# Nanobody edits against a Cellulomonas STAS domain-containing protein

Target sequence: MPRPRTPAPRPDQHLPAAPTTWSSSAGSVILRPGDRPRLEAAGEVDAALVDPAVIAAVAAASPLGADVDLSRVTFLDARGLRLVLTALDGPGDGGRVLGVVPPAVRTVADAVEVPLTTAAAPAER

Starting nanobody: QVQLVESGGGLVQAEGSLRLSCLVSGDGFSYLFMGWYRQAPGKQREFVARISILGNLYYADSVRGRFTISKDNSKKTLYLQMGSLQPEDTAVYYCRLVSRGDYWGQGTQVTVSS

A model of the two together, with the target as the first chain:
Amino acid sequence: MPRPRTPAPRPDQHLPAAPTTWSSSAGSVILRPGDRPRLEAAGEVDAALVDPAVIAAVAAASPLGADVDLSRVTFLDARGLRLVLTALDGPGDGGRVLGVVPPAVRTVADAVEVPLTTAAAPAER
Amino acid sequence: QVQLVESGGGLVQAEGSLRLSCLVSGDGFSYLFMGWYRQAPGKQREFVARISILGNLYYADSVRGRFTISKDNSKKTLYLQMGSLQPEDTAVYYCRLVSRGDYWGQGTQVTVSS
């Protein structure tokens, strides 16, 4: 007898869902699930931390995009940037960058012409 | 500064086709995503299609299979090829580019007659 496919009330309505964490000696990435998932990055976010499996896991967990908090990032390389862009990616408006984009992130993003900015930044005149 | 100029709208019979263009001018063919939205009279603006910086394409369910989004980086132009048009596709279509700012074009009218 197959189990019902109709979802029960989601656990996040009654209990917090568990985040997923990836860490290295120098940095971390935390994905917090929910209706709007949130990726929180800190320290050095690079190829030592971010392998293809991390990127795939974030893509699978955030098919409509995730919001991204980069405020504690001290270093970012091309692999880290790909993770950020993957997290933001989705239909409609996708995910948004929350809070401050640190100089370490902005420098790398500018160098490769990726225009990271906060979702709250309005279009200027 | 980034400016977006749409063109290619007009009046077309049901089952017809149109191609919309959005020319991006200024320093601004740098983006997180670009896309098309539409607004029918008396309705809220709705998502139609987008292309992300990673090259991923997304479509609203109502247009999937009939519309194709694409870009030409050398011409700094975003396109929307619209096929099998129906009266329900009648709307003002807006180009959107999200980069350091959130930019919208002026819109181009598409009218599909039955």

All structures and outcomes described here came from a prediction model rather than from measurement, and real binding may differ.

## The CDRs facing target D89 and P115

The first variant, L32I+S52L+R100G, was predicted to be severely damaging. In the starting nanobody, L32 in CDR1 and R100 in CDR3 rested against target P115, R100 formed a salt bridge with target D110, and S52 in CDR2 hydrogen-bonded to target D89. The variant could not be placed reliably on the target, perhaps because leucine lacks serine's hydroxyl and glycine offers no charge.

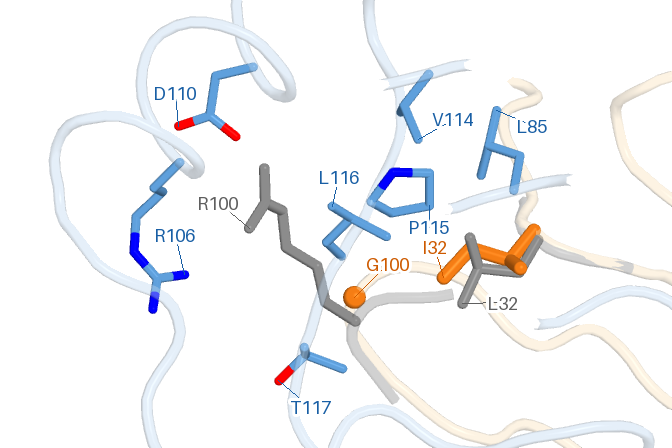
R100G and L32I are overlaid on the parent pose near target D110 and P115, with old side chains gray, new ones orange and target residues blue. Only one of the repeated predictions is pictured each time, with dashes for its possible hydrogen bonds; a bond that most other predictions lack is treated as absent in the text.

S30Y+Y31W+S52Y was far inferior to the parent sequence by the score. Binder S30 had hydrogen-bonded to the backbone of target E113, while Y31 only grazed target P115. No dependable pose emerged. All three side chains grew, and a tyrosine at position 52 may have been too long to meet target D89 as serine had.

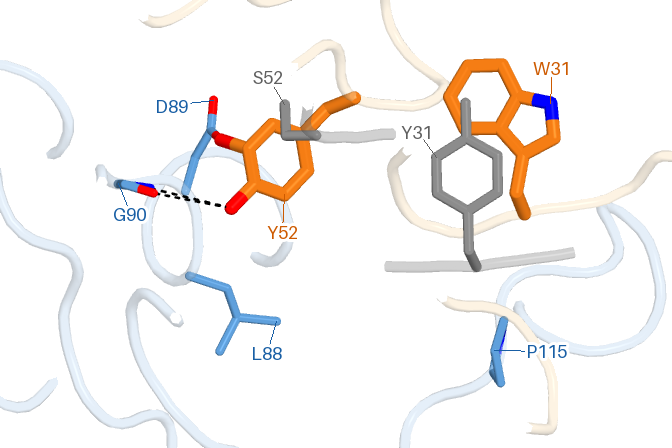
S52Y and Y31W are shown with target L88, D89, G90 and P115.

The prediction for L54D+R100N+G101Y was strongly harmful, and the binding mode was left uncertain. Binder L54 in CDR2 had lain against the helical target residues L85 and T86, so aspartate would bring a charge to a largely nonpolar patch, close to the acidic target D89. Asparagine at position 100 could not keep the salt bridge, while G101 had no stable contact to lose.

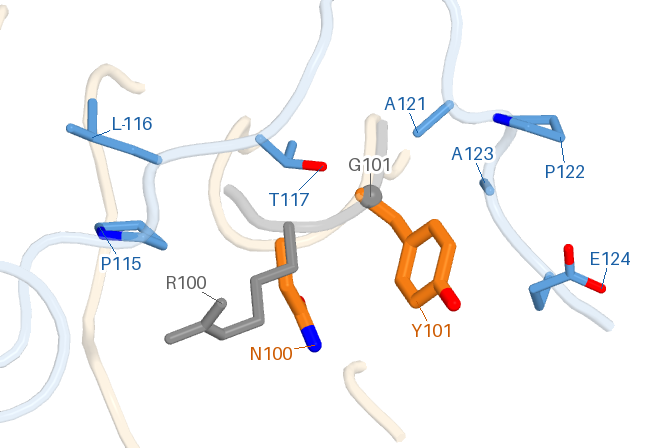
R100N and G101Y are overlaid on the parent pose beside target P115, L116 and T117.

S30N+L57I+V98L was predicted to be advantageous. Binder N30 gave up the backbone hydrogen bond and only brushed target E113 and P115. Positions 57 in CDR2 and 98 in CDR3 made no lasting contact before or after, but the unedited L32 gained packing against target L116. The edits may have helped indirectly by adjusting the loops, though none could be credited alone. All three were carried into the new parent sequence.

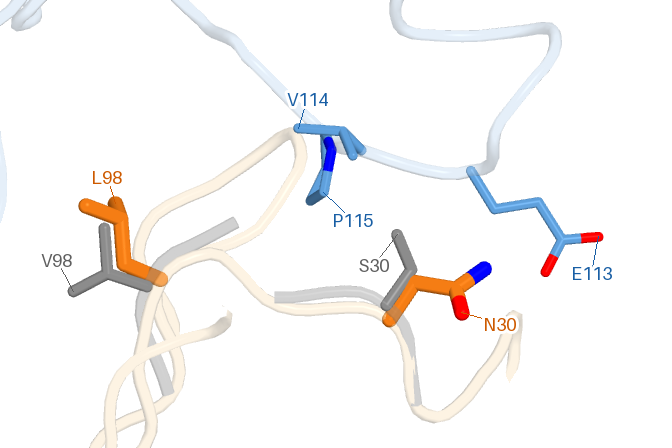
S30N and V98L appear with target E113, V114 and P115.

## CDR2 and its neighbors along the target helix and loops

Against this parent sequence, L54M+N56T+S99A scored as far inferior. Binder L54 had packed against target L85 and D89, N56 had hydrogen-bonded to that same aspartate, and S99 in CDR3 had touched target P115. The model found no convincing placement. Threonine can also donate a hydrogen bond, but its shorter, branched side chain may have missed the aspartate.

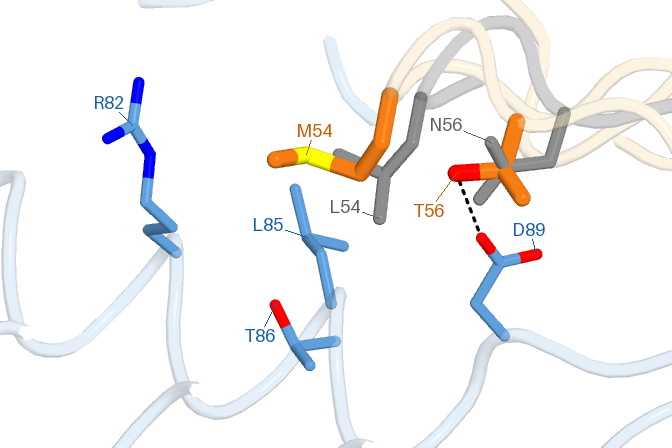
L54M and N56T are shown with target R82, L85, T86 and D89.

Y31F+F33Y+S52T was predicted to be highly damaging. Binder T52 kept the hydrogen bond to target D89 and added packing, Y33 skimmed target G92 and D93, and F31 made no consistent contact. The nanobody also shifted: L98 reached target P115, but L32 left target P115 and L116, and framework Y37 lost its bond to the backbone of target G92. Those losses probably outweighed the local gains.

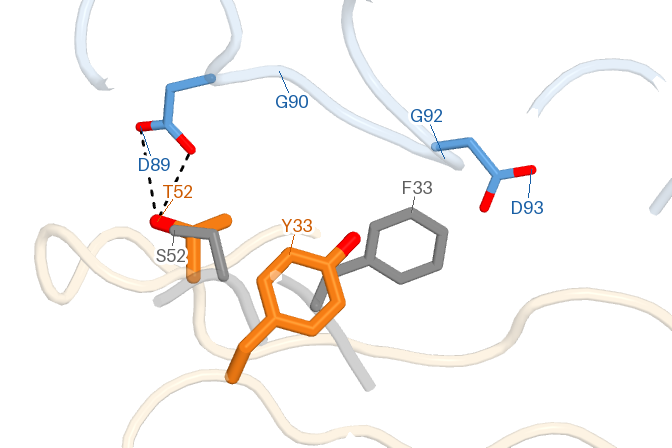
S52T and F33Y appear with target D89, G90, G92 and D93.

For N30S+F33G+L54F, the expected effect was very harmful, with no trustworthy pose. Binder N30 and F33 had made only marginal contacts, the latter with target D93. Replacing the F33 ring with glycine could nevertheless have loosened CDR1, and a rigid phenylalanine at position 54 may have fitted beside target L85 less well than leucine.

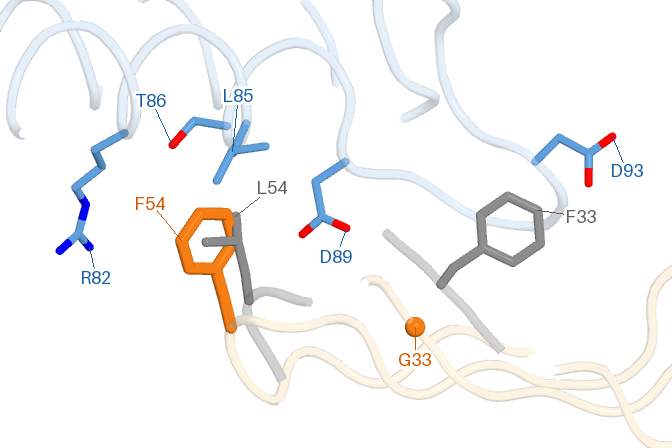
L54F and F33G are shown with target L85, T86, D89 and D93.

N30R+L32I+R100W was inferior by the score. Binder R30 gained packing and a salt bridge with target E113, and I32 retained the contacts with target P115 and L116. W100 leaned on target P115, where the arginine of this parent sequence had made only light contact. The contacts did not explain the decline, and a new salt bridge was not enough to improve the design.

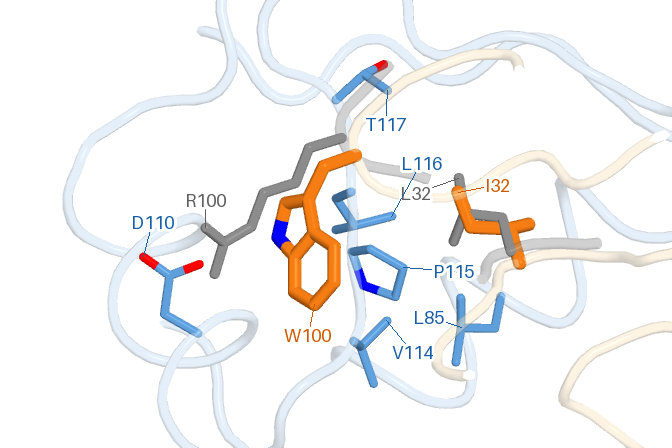
R100W and L32I appear with target D110, P115, L116 and T117.

With Y31L+I53L+L54N, the model predicted severe damage and could not settle on a pose. Binder I53 had packed against target L85 and V114, forming a hydrophobic patch with L54, whereas Y31 was peripheral. Asparagine would make that patch more polar and leucine would reshape it, either of which might have spoiled the fit.

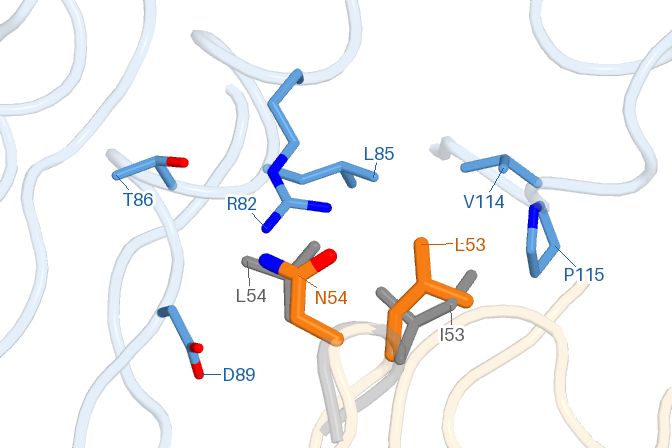
L54N and I53L are overlaid on the parent pose near target L85, T86, D89 and V114.

## The target D89 to D93 loop and its surroundings

S52H+Y58D+R96H came out far inferior by the score. Binder S52 and Y58 had both hydrogen-bonded to target D89, with the tyrosine also lying across target G90 and P91, and R96 in CDR3 had paired with target D93. No reliable complex was obtained. Adding an aspartate and removing an arginine plausibly made the binder a poor electrostatic match for this acidic loop.

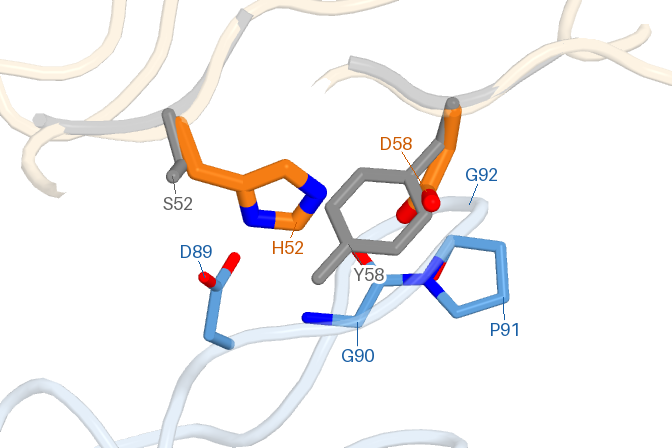
Y58D and S52H are overlaid on the parent pose beside target D89, G90, P91 and G92.

N30S+Y31F+S52T was predicted to be strongly harmful. The edits affected the faint contacts of binder N30 and Y31 around target P115 and the bond from S52 to target D89, and the nanobody's position became uncertain. The contacts offered no clear reason, since the changes were chemically mild and S30 had been present at the start.

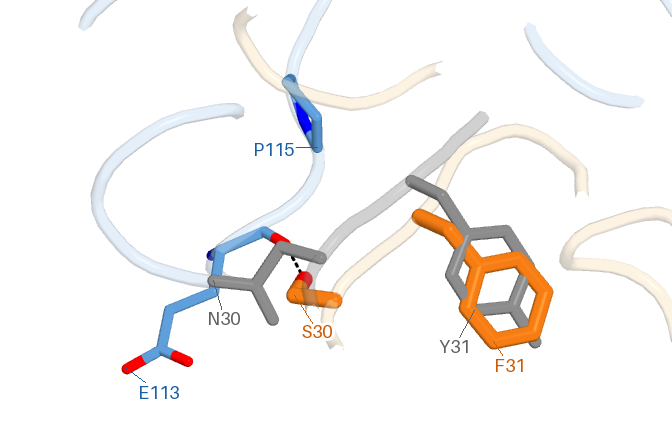
N30S and Y31F are shown with target E113 and P115.

By the score, R50N+I53E+Y58I was greatly inferior, and it had no well-defined pose. Binder R50 in CDR2 had hydrogen-bonded to the backbone of target G90, G92 and D93, which the shorter asparagine was unlikely to span. Glutamate would put a charge against target L85 and V114, and isoleucine at position 58 lacked both the ring and the hydroxyl that had engaged the loop.

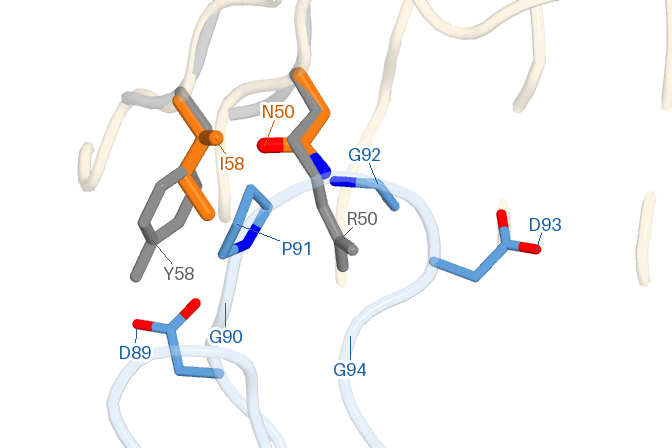
R50N and Y58I are overlaid on the parent pose along the target loop from D89 to G94.

N30S+L54F+N56R was expected to be very damaging. Although arginine at binder position 56 could in principle pair with target D89, no credible arrangement was found. It may have been too long to replace the asparagine's hydrogen bond. However, the other two edits had also appeared together in a poor variant, so the cause remained open.

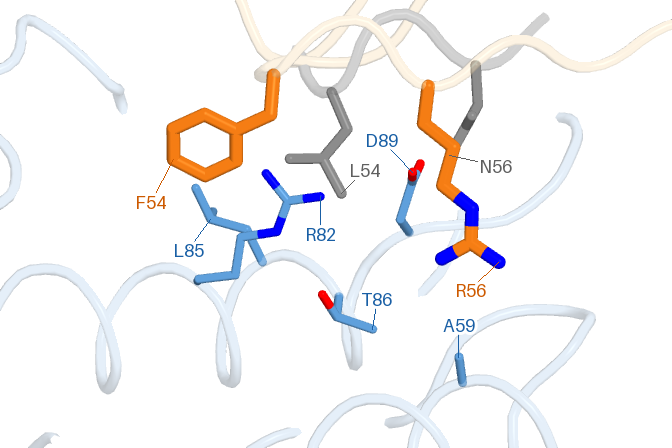
L54F and N56R appear with target R82, L85, T86 and D89.

The model rated F33S+Y58V+R96Q as severely harmful and gave it no secure placement. Valine could not reproduce the bond from binder Y58 to target D89, and neutral glutamine could not form a salt bridge with target D93. With the F33 ring also gone, the binder probably lost its hold on both ends of the loop.

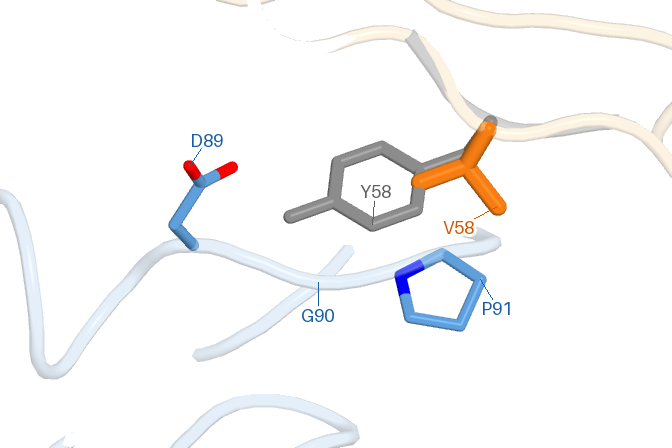
Y58V is overlaid on the parent pose next to target D89, G90 and P91.

Y31F+M34I+S52T was superior by the score and became the parent sequence. Binder T52 kept the hydrogen bond to target D89 and also packed against it, consistent with threonine's extra methyl group. F31 still only grazed target P115, and position 34 in CDR1 had no persistent contact as either residue. Y31F+S52T had fared very poorly alongside F33Y or N30S, so the accompanying edit mattered. I34 may have supported CDR1 from within, but the contacts did not establish this.

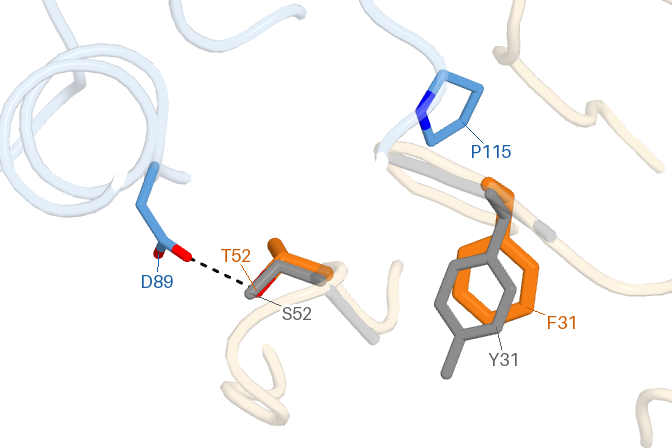
S52T and Y31F are shown with target D89 and P115.

## The target L85 patch and C-terminal stretch

Made from the updated parent sequence, T52S+I53V+L54Y was predicted to be highly damaging. Binder L54 had been nestled among target R82, L85, T86 and D89, with I53 against target L85 and V114. The variant lacked a reliable pose. Trimming positions 52 and 53 may have reduced packing, while tyrosine may have crowded the helix.

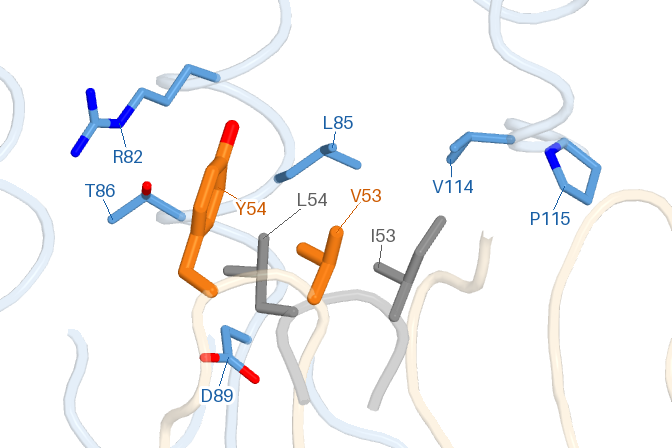
L54Y and I53V appear with target R82, L85, T86, D89 and V114.

N30Y+S99T+R100P was far inferior by the score, with its placement unresolved. Binder S99 and R100 had both packed against target P115, and R100 also made a salt bridge to target D110 and, through its backbone, a hydrogen bond to target T117. Proline removes the charge and constrains the backbone, which could have disrupted CDR3, although the other edits may have contributed.

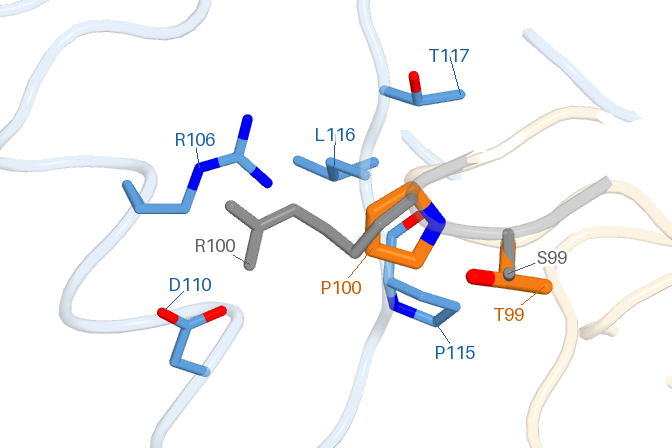
R100P and S99T are overlaid on the parent pose near target R106, D110, P115 and T117.

For F31Y+F33N+D102Y, the predicted effect was very harmful, and no clear pose was found. Binder F31 had only brushed target P115, as F33 had target D93 and D102 in CDR3 had target A120 and A121. Such slight contacts did not account for the result, though F33 may have had a structural role.

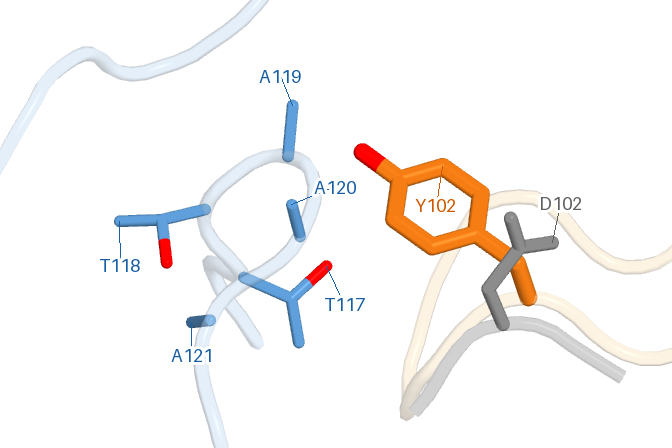
D102Y is shown with the target stretch from T117 to A121.

## The whole interface

The best design combined S30N+L57I+V98L with Y31F+M34I+S52T. It was far superior to the starting nanobody by the score, and its interface was predicted with moderate confidence.

Final nanobody: QVQLVESGGGLVQAEGSLRLSCLVSGDGFNFLFIGWYRQAPGKQREFVARITILGNIYYADSVRGRFTISKDNSKKTLYLQMGSLQPEDTAVYYCRLLSRGDYWGQGTQVTVSS

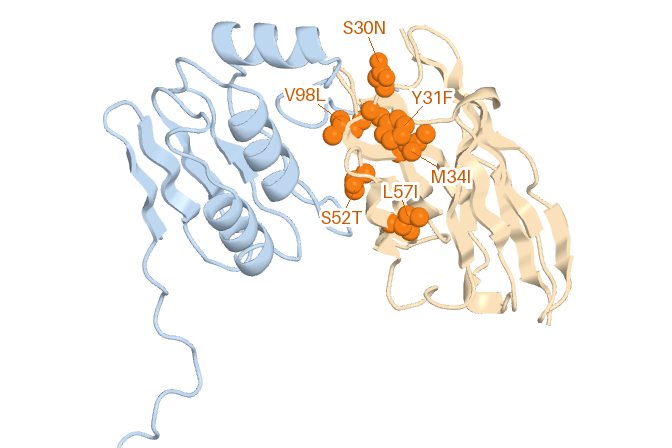
The final complex is shown with the target pale blue, the binder pale orange and the side chains that differ from the start as orange spheres.

The predictions favored a binder that surrounded the target's acidic loop with hydrogen-bond donors and positive charge. Binder T52, N56 and Y58 bonded to target D89, R50 held the loop backbone, and R96 paired with target D93. From the framework, Y37 bonded to target G92 and D93, while F47 covered target P91 and G92.

Beside that loop, the preferred side chains were aliphatic: binder I53 and L54 around target L85, L32 against target P115 and L116, and L98 against target T117. The small S99 and long, basic R100 met target P115, with R100 reaching target D110 despite the nearby positive charge of target R106.

The predictions disfavored combinations that put acidic residues at binder positions 53, 54 or 58, placed bulky ones at 52, or replaced F33, L54, R96 or R100. Because edits always came in groups, these preferences were inferences. The predicted gains came from conservative changes that preserved the polar network, and even those depended on the accompanying edits.